# Side-chain swaps in an antibody Fv against a MerR family regulator

The surface that the binder covered centred on two short strands and the glycine–aspartate turn between them, flanked by a helix bearing a glutamate and a loop bearing an arginine. It belonged to a MerR family transcriptional regulator from Desulfovibrionaceae. All structures and binding effects described here were computed, not measured.

Target sequence: MDMEKRAEAQPPSSSKRLVIAQVIEMTGLEETTVLELISLEWVSPVTTGDGHYLFETRDLYRLNKLSRLCKDLDITPTGGSIIVDLLDRVEKLEARIEEMRKLI

Starting antibody Fv: VH: QVQLVQSGAEVKKPGASVKVSCKASGYTFSGPYIHWVRQAPGQGLEWMGRIGRKEGSTKYAPRLQDRVTMTRDTSTSTVYMELSSLRSEDTAVYYCARYFYKSTSYWGQGTTVTVSS VL: DVVMTQSPLSLPVTLGQPASISCKSSQSLENEDGLTLLNWFQQRPGQSPRRLIYEASNRASGVPDRFSGSGSGTDFTLKISRVEAEDVGVYYCMQTVTDTSTFGQGTRLEIK

In silico complex, binder last:
């Protein structure tokens, strides 16, 4: 079992994955930027046997956050990717603190 | 530019093994797989298998899966294809290749393996 | 295993004339994401192969527009609108819809 073999019959929204052209159109990111993020393992789309990239909804969501951040702050995708990772971490820590407060 | 450089020609006896290397250079985002394809003299192309550049996941052609092993060394950007229990019909040119998405394809120069007694 | 059958196996063509090569698969090459995973490769005499077409109908980067691919399901065609001398070689279709890949037998294109 490998990552390109996880594409079985799926629930409605998860049954359709996106090709890179759709991702570029929907996020406004450059193709070279998306390919670089894949090579850095910042986003890990599923691949076909001949190397077509198939993006899931969570990949698109994360790429949109990056695109918006880069535009808003006028920074490179490299800097933006680090900031997105930190913001995601902060969000997770805040959620965990709130859960802990409910246990008290 | 993108280059795939393979190890040199080999002459082997039946029952031996051969290990062919393929070193990649000149790129950073050229797709997830290295493929191995062979071509016996005067014959068509036969896909042998592929290996993933990151996790090292492999898939092999069913006809060869009992005899072929692909490995990689990420520190040197090199992949290896080892074929065991060699037979005379394994005499061929062995290619490593990269092709993905809309790219053209990048092929090694080929490695001639000759199996004779 | 998916069997890929090409026809013709030998194709003599006059310079400047069109050429057409057929490839048929033993099963559909459409995957669950709607991609048709068929490639065409060209191998010129004495050279390594190169990819011409991906996803049945898309030209790979740098491939001249005289090459076109078409087809769906199990029936596919590679066309060369005007054959040039440099087009001499063997053409292979290849499927990637399964866990493994398979090539067709090849079609040798020659200039009459």
């Amino acid at each position: 079992m490998d990552m390109e073999k996880r594409a079985e019959a799926q629930p409605p929204s998860s049954s359709k994955r996106l090709v890179i052209a759709q991702v570029i159109e929907m996020t406004g990111l450059e193709e070279t930027t998306v390919l670089e993020l894949i090579s850095l393992e910042w986003v890990s789309p599923v691949t076909t046997g001949d190397g077509h990239y198939l993006f899931e909804t969570r990949d698109l969501y994360r790429l949109n956050k990056l695109s918006r951040l880069c535009k808003d702050l006028d920074i490179t995708p490299t800097g933006g990717s680090i900031i997105v990772d930190l913001l995601d971490r902060v969000e997770k820590l805040e959620a965990r603190i709130e859960e802990m407060r409910k246990l008290i | 530019q993108v280059q795939l450089v393979q190890s040199g020609a080999e002459v082997k006896k039946p029952g031996a093994s051969v290990k062919v290397s393929c070193k990649a250079s000149g790129y950073t985002f050229s797709g997830p797989y290295i493929h191995w394809v062979r071509q016996a003299p005067g014959q068509g192309l036969e896909w042998m298998g592929r290996i993933g550049r990151k996790e090292g996941s492999t898939k092999y052609a069913p006809r060869l899966q009992d005899r072929v092993t692909m490995t990689r060394d990420t520190s040197t950007s090199t992949v290896y294809m080892e074929l065991s229990s060699l037979r005379s019909e394994d005499t061929a040119v062995y290619y490593c290749a990269r092709y993905f998405y809309k790219s053209t394809s990048y092929w090694g120069q080929g490695t001639t393996v000759t199996v004779s007694s | 295993d998916v069997v890929m059958t090409q026809s013709p196996l030998s194709l003599p063509v006059t310079l400047g004339q069109p050429a057409s090569i057929s490839c048929k698969s033993s099963q559909s090459l459409e995957n669950e994401d709607g991609l048709t995973l068929l490639n065409w490769f060209q191998q010129r005499p004495g050279q390594s192969p190169r990819r011409l077409i991906y996803e049945a109908s898309n030209r790979a980067s740098g491939v001249p527009d005289r090459f076109s691919g078409s087809g769906s399901g199990t029936d596919f065609t590679l066309k060369i609108s005007r054959v040039e001398a440099e087009d001499v070689g063997v053409y292979y279709c290849m499927q990637t819809v399964t866990d493994t890949s398979t090539f067709g037998q090849g079609t040798r294109l020659e200039i009459k």

The prefixes H: and L: mark the binder's heavy and light chains, each numbered sequentially, and target residues have no prefix. At the start, the heavy-chain loops CDR-H1 and CDR-H3 lay against the strands and turn from Thr47 to Tyr53, and H:Lys102 formed a salt bridge with Glu31. In CDR-L1, L:Glu32 and L:Asp33 paired with Arg17. Each trial was made on the baseline, the best design up to that point.

## Trial 1: H:Tyr99→Lys + H:Tyr101→Leu + L:Leu37→Phe

Predicted binding was weaker after these three swaps. In the baseline's CDR-H3, H:Tyr99 had rested against Asp50, while H:Tyr101 had met Ile20 and hydrogen-bonded to Glu31. L:Leu37 had lain against Thr48. The variant could not be placed reliably on the target. Losing two aromatic rings was a plausible cause, although no swap was isolated.

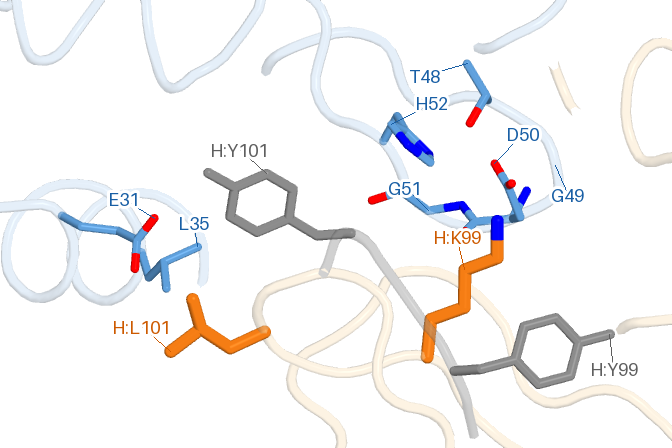
H:Tyr99→Lys and H:Tyr101→Leu laid onto the earlier pose near Glu31 and Asp50, with old side chains gray, new ones orange and target residues blue. Dashes in these pictures mark polar contacts in a single prediction; the discussion ignores those that don't recur across predictions.

## Trial 2: H:Tyr33→Leu

This CDR-H1 swap was expected to reduce affinity. The tyrosine had covered Gly49 in the turn, and the leucine variant had no dependable binding geometry. Glycine leaves its backbone exposed, and in this version of the loop a flat ring may have covered it better than a branched side chain.

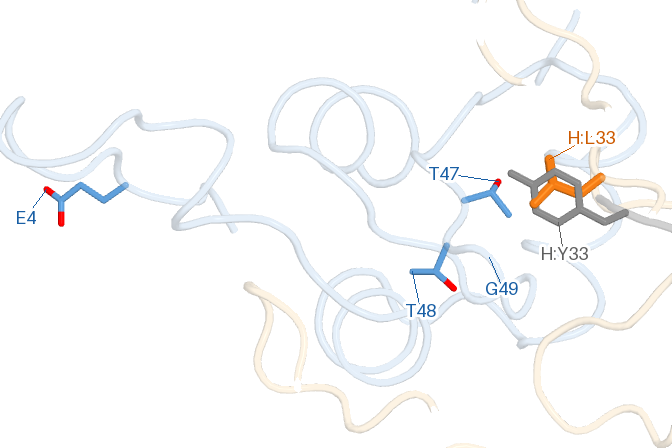
H:Tyr33→Leu with Thr47, Thr48 and Gly49.

## Trial 3: H:Arg53→Val + L:Asn39→Gly + L:Asp99→Tyr

Together, these swaps weakened predicted binding. L:Asn39 had hydrogen-bonded to Asp50, H:Arg53 had only grazed Ser39, and L:Asp99 had made no lasting contact. Glycine cannot supply the amide's hydrogen bond, which suggested one explanation, but the variant's own contacts remained uncertain.

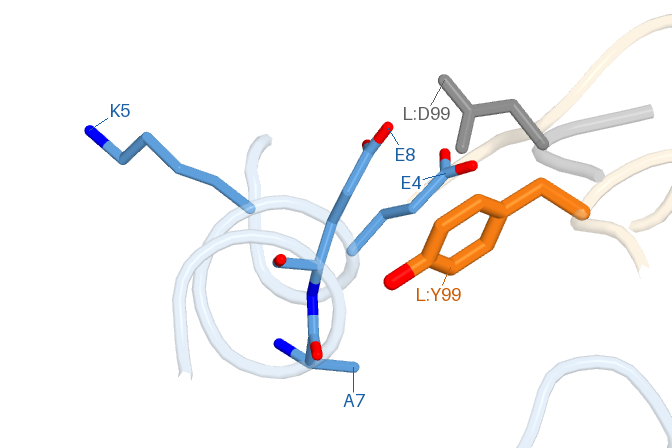
L:Asp99→Tyr with Glu4, Lys5, Ala7 and Glu8.

## Trial 4: H:Ser57→Asp

Predicted binding was essentially unchanged, and the serine was retained. Neither side chain at this CDR-H2 position engaged the target consistently, so the added charge apparently had little to act on.

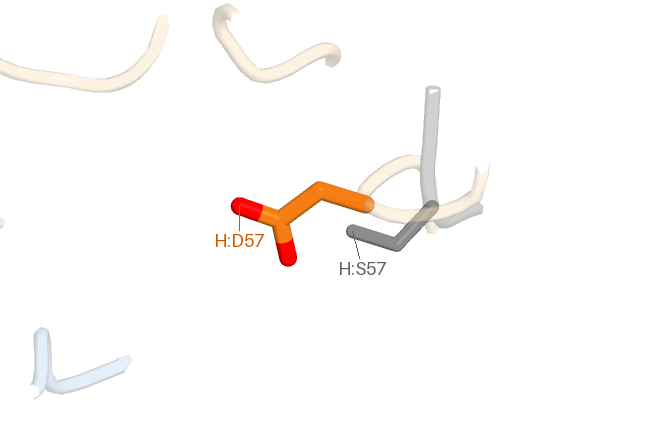
H:Ser57→Asp, with no target residue near enough to draw.

## Trial 5: H:Pro32→Phe + H:Tyr33→Pro + H:Phe100→Tyr

This combination was expected to reduce affinity. H:Pro32 had sat against Thr47 and Tyr53, H:Tyr33 against Gly49, and H:Phe100 against Gly51 and Tyr53. No convincing complex emerged for the variant. Shifting proline one place along CDR-H1 may have distorted the loop, but the three effects could not be separated.

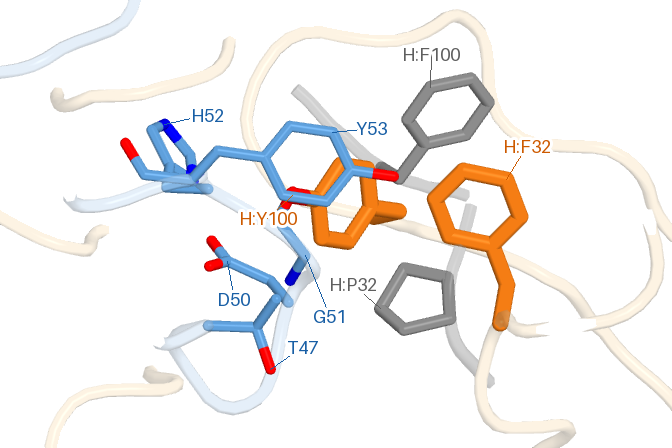
H:Pro32→Phe and H:Phe100→Tyr laid onto the earlier pose beside Thr47, Gly51 and Tyr53.

## Trial 6: H:Gly31→Phe + L:Thr96→Lys + L:Asp99→Arg

The three swaps gave weaker predicted binding. In CDR-L3, L:Thr96 had fitted against Asp50 and L:Asp99 had lacked a regular partner, while H:Gly31 had brushed Tyr53. Lysine might seem a natural match for an aspartate, yet it may have been too long for the threonine's space. The variant's placement was too uncertain to test that idea.

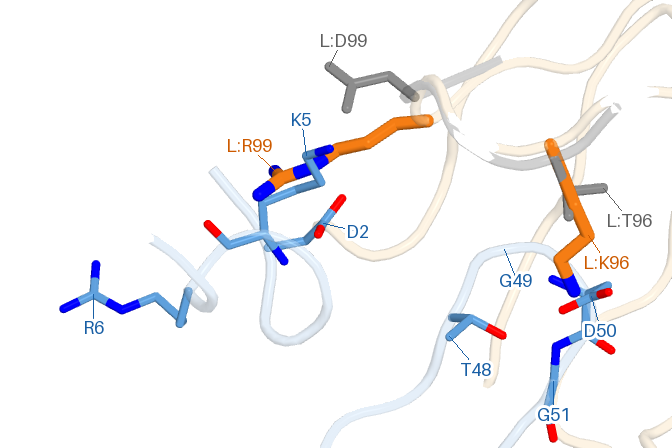
L:Thr96→Lys and L:Asp99→Arg laid onto the earlier pose, with Asp2, Lys5, Arg6 and Asp50.

## Trial 7: H:Glu55→Tyr + L:Asn31→His + L:Asn39→Lys

Affinity was expected to fall with this set. H:Glu55 had held no stable contact, L:Asn31 had lightly touched Thr48, and L:Asn39 had bonded to Asp50. The new contacts could not be established. As in trial 3, replacing L:Asn39 may have cost a hydrogen bond, though the accompanying swaps could also have been responsible.

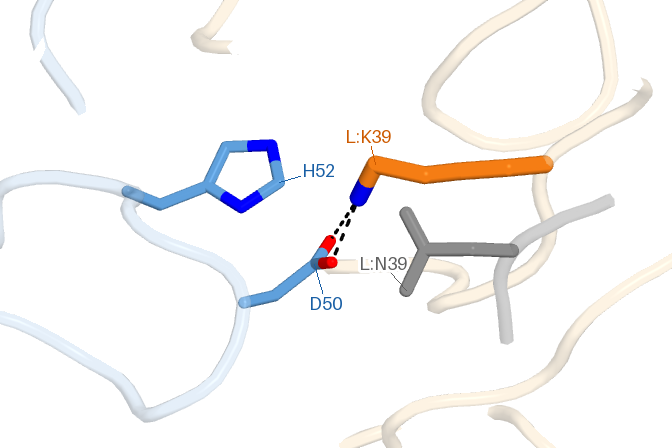
L:Asn39→Lys with Asp50 and His52.

## Trial 8: L:Asn31→Gln

Predicted binding was weaker with glutamine. The swap kept the amide and added one methylene group to a CDR-L1 residue that had only skimmed Thr48, yet the variant had no well-defined position on the target. So slight a contact did not explain the result.

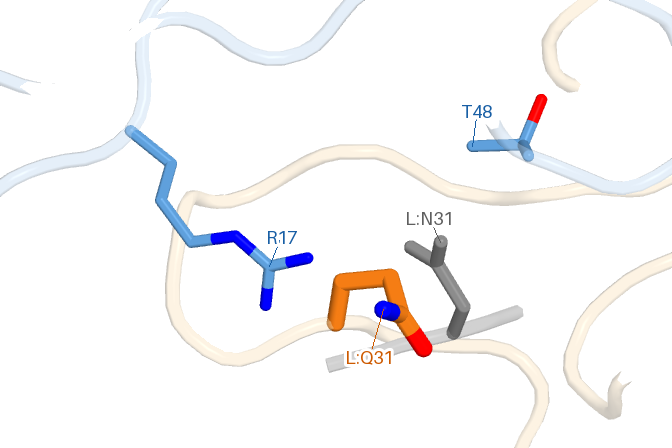
L:Asn31→Gln with Arg17 and Thr48.

## Trial 9: H:Gly31→Ala

This swap left predicted binding about the same, and the starting design remained the baseline. Alanine, like glycine, made only glancing contact with Tyr53, so its methyl group appeared to add little in this setting.

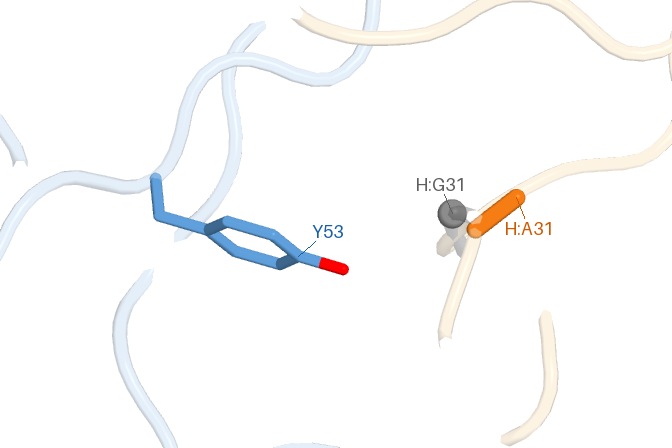
H:Gly31→Ala beside Tyr53.

## Trial 10: H:Tyr99→Phe

Predicted binding was stronger with phenylalanine, and the variant became the baseline. The ring still lay against Asp50. Elsewhere, new hydrogen bonds joined the H:Ser30 backbone to Tyr53, H:His35 to the Gly49 backbone, and L:Asp33 to the Arg17 backbone, while H:Phe100 eased away from Gly51. Removing the hydroxyl may have let the turn settle more closely into the binder.

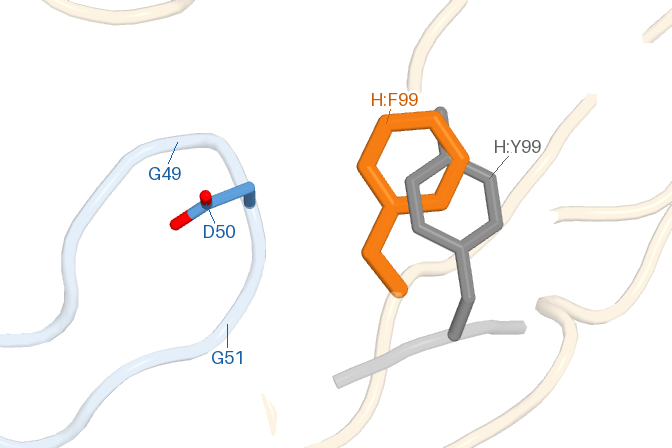
H:Tyr99→Phe with Gly49, Asp50 and Gly51.

## Trial 11: H:Pro32→Phe

On its own, this swap was expected to reduce affinity. Proline had rested on Thr47, and the variant yielded no trustworthy arrangement. With the surrounding residues as they stood, the larger ring may have had no good place to sit.

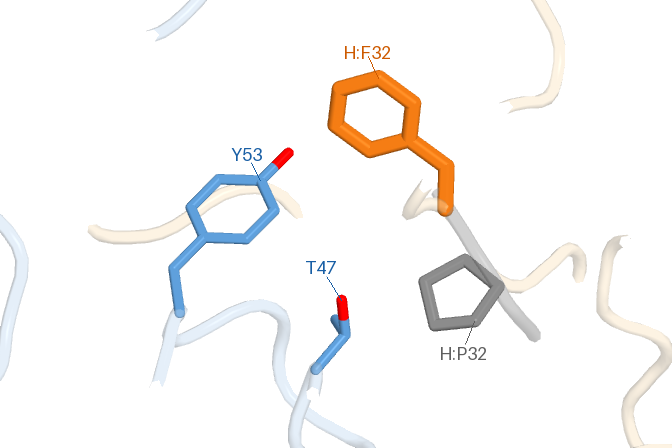
H:Pro32→Phe with Thr47 and Tyr53.

## Trial 12: H:Glu55→Pro

No clear change in predicted binding followed, and the swap was set aside. Neither residue at this CDR-H2 position kept contact with the target. The hydrogen bond from the H:Ser30 backbone to Tyr53 disappeared, suggesting that it had contributed little.

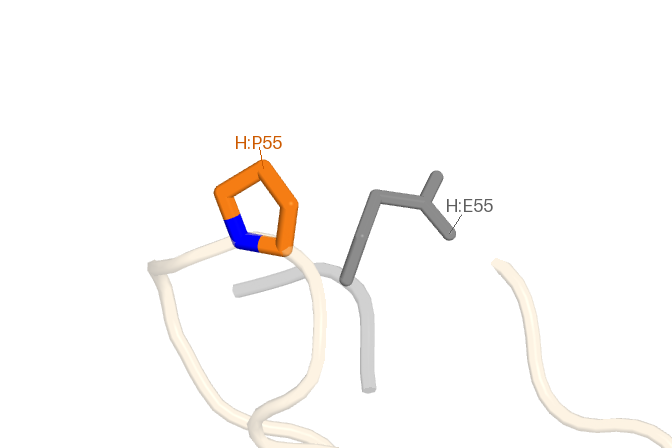
H:Glu55→Pro, with no target residue within drawing distance.

## Trial 13: H:Pro32→Phe + H:Phe100→Tyr + L:Asn58→Lys

Predicted binding was far stronger, and all three swaps entered the baseline. Whereas H:Phe100 had scarcely reached Gly51, H:Tyr100 hydrogen-bonded to Glu31 and nestled among Glu31, Leu35 and Tyr53. H:Phe32 gave up the proline's contact with Thr47 and just brushed Tyr53. Neither L:Asn58 nor L:Lys58 had a steady partner.

Nearby, the H:Gly31 backbone gained a hydrogen bond to Tyr53, and H:Arg53 bonded to the Ile38 backbone and lay against Glu41. H:Tyr101 lost its hydrogen bond to Glu31 and its contact with Tyr53, and L:Asp33 left Leu54.

A tyrosine linking helix to strand offered a reasonable explanation, but that swap was never tested alone. Both heavy-chain swaps had also appeared in trial 5, alongside H:Pro33 and H:Tyr99, so their value seemed to depend on context.

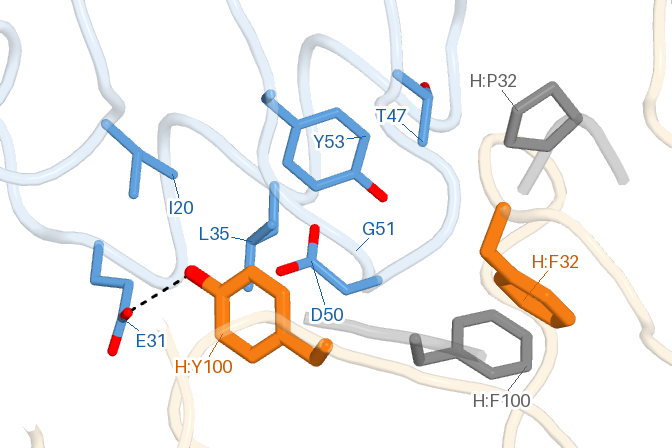
H:Phe100→Tyr and H:Pro32→Phe with Glu31, Leu35, Thr47 and Tyr53.

## Trial 14: H:Phe99→Leu

This swap was expected to reduce affinity sharply, so phenylalanine stayed. Leucine still lay against Asp50, and the contacts alone did not account for the loss. A broad, flat ring probably supported the turn in a way that a smaller aliphatic group could not.

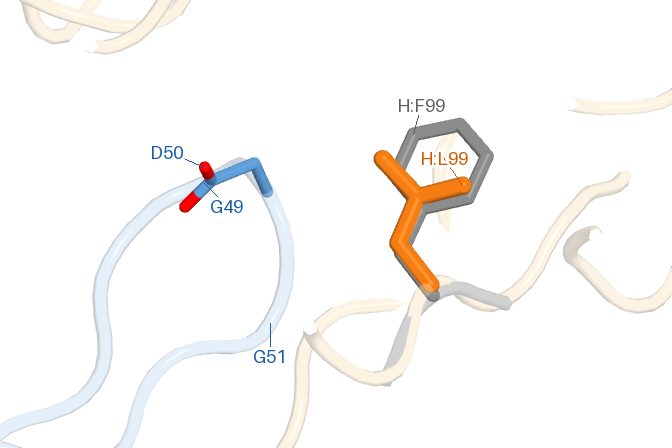
H:Phe99→Leu beside Gly49, Asp50 and Gly51, with the old binder laid onto the new pose.

## Trial 15: H:Gly31→Ala + H:Tyr33→Leu + H:Ile34→Thr + H:Arg53→Pro

These four swaps were expected to enhance affinity and were carried forward. H:Ala31 kept the backbone hydrogen bond to Tyr53 and now fitted against the helical residues Leu35, Ile38 and Ser39. H:Leu33 met Thr47, where the tyrosine had by then covered both Thr47 and Thr48. H:Pro53 also lay on Thr47, giving up the arginine's bond to Ile38 and salt bridge with Glu41. H:Thr34, like the isoleucine, made no persistent contact.

In addition, H:Ser30 reached Ser39, H:Phe32 took over Leu35 from H:Tyr100, and the H:Glu55 backbone bonded to Glu41. Alone in the starting design, H:Gly31→Ala had been neutral and H:Tyr33→Leu unfavorable. The gain may therefore have reflected a joint repacking of CDR-H1 and CDR-H2, and no single swap could be credited.

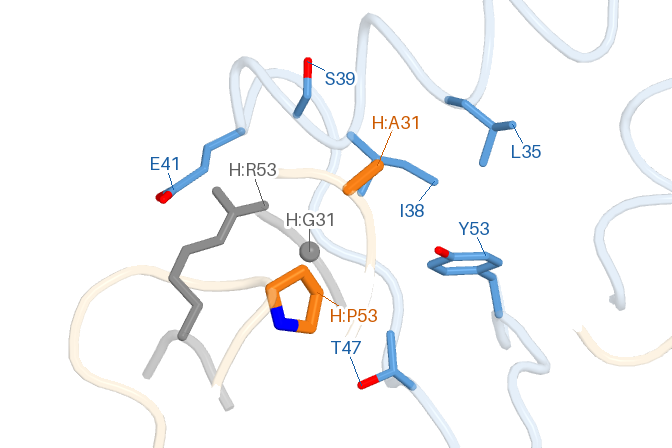
H:Gly31→Ala and H:Arg53→Pro with Leu35, Ile38, Ser39, Glu41, Thr47 and Tyr53.

## The resulting design

The design from trial 15 was the best overall, with far stronger predicted binding than the start and a confidently modelled interface. It carried H:Gly31→Ala + H:Pro32→Phe + H:Tyr33→Leu + H:Ile34→Thr + H:Arg53→Pro + H:Tyr99→Phe + H:Phe100→Tyr + L:Asn58→Lys.

Final sequence: VH: QVQLVQSGAEVKKPGASVKVSCKASGYTFSAFLTHWVRQAPGQGLEWMGRIGPKEGSTKYAPRLQDRVTMTRDTSTSTVYMELSSLRSEDTAVYYCARFYYKSTSYWGQGTTVTVSS VL: DVVMTQSPLSLPVTLGQPASISCKSSQSLENEDGLTLLNWFQQRPGQSPRRLIYEASKRASGVPDRFSGSGSGTDFTLKISRVEAEDVGVYYCMQTVTDTSTFGQGTRLEIK

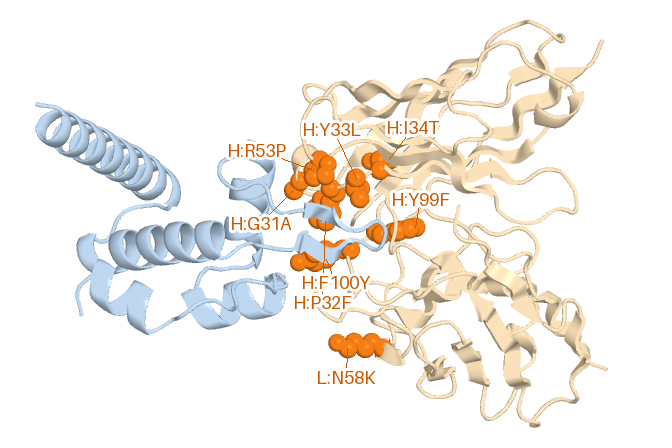
The whole final complex, with the target pale blue, the binder pale orange and side chains that differ from the start as orange spheres.

## What the predictions favored

At the turn, the predictions favored an aromatic ring without a hydroxyl against Asp50: H:Phe99 outperformed tyrosine and, by a wide margin, leucine. H:His35 and L:Arg51 bonded to the turn's backbone, with the compact L:Thr96 alongside. Along the strands, L:Leu37 covered Thr48, and H:Tyr101, L:Leu35 and L:Glu55 met His52.

The charged flanks took complementary partners, with H:Tyr100 and H:Lys102 at Glu31, and the acidic L:Glu32 and L:Asp33 at Arg17. The surface from Leu35 and Ile38 across to Thr47 suited a nonpolar set, comprising the small H:Ala31, aromatic H:Phe32, and aliphatic H:Leu33 and H:Pro53. These residues were favored only in combinations.

The predictions argued against introducing H:Phe32 or H:Leu33 alone, and against lengthening L:Asn31. Less certainly, because other swaps came with them, they also discouraged placing lysine near Asp50 in place of H:Tyr99, L:Asn39 or L:Thr96. Around that aspartate, a close fit appeared to matter more than an added opposite charge.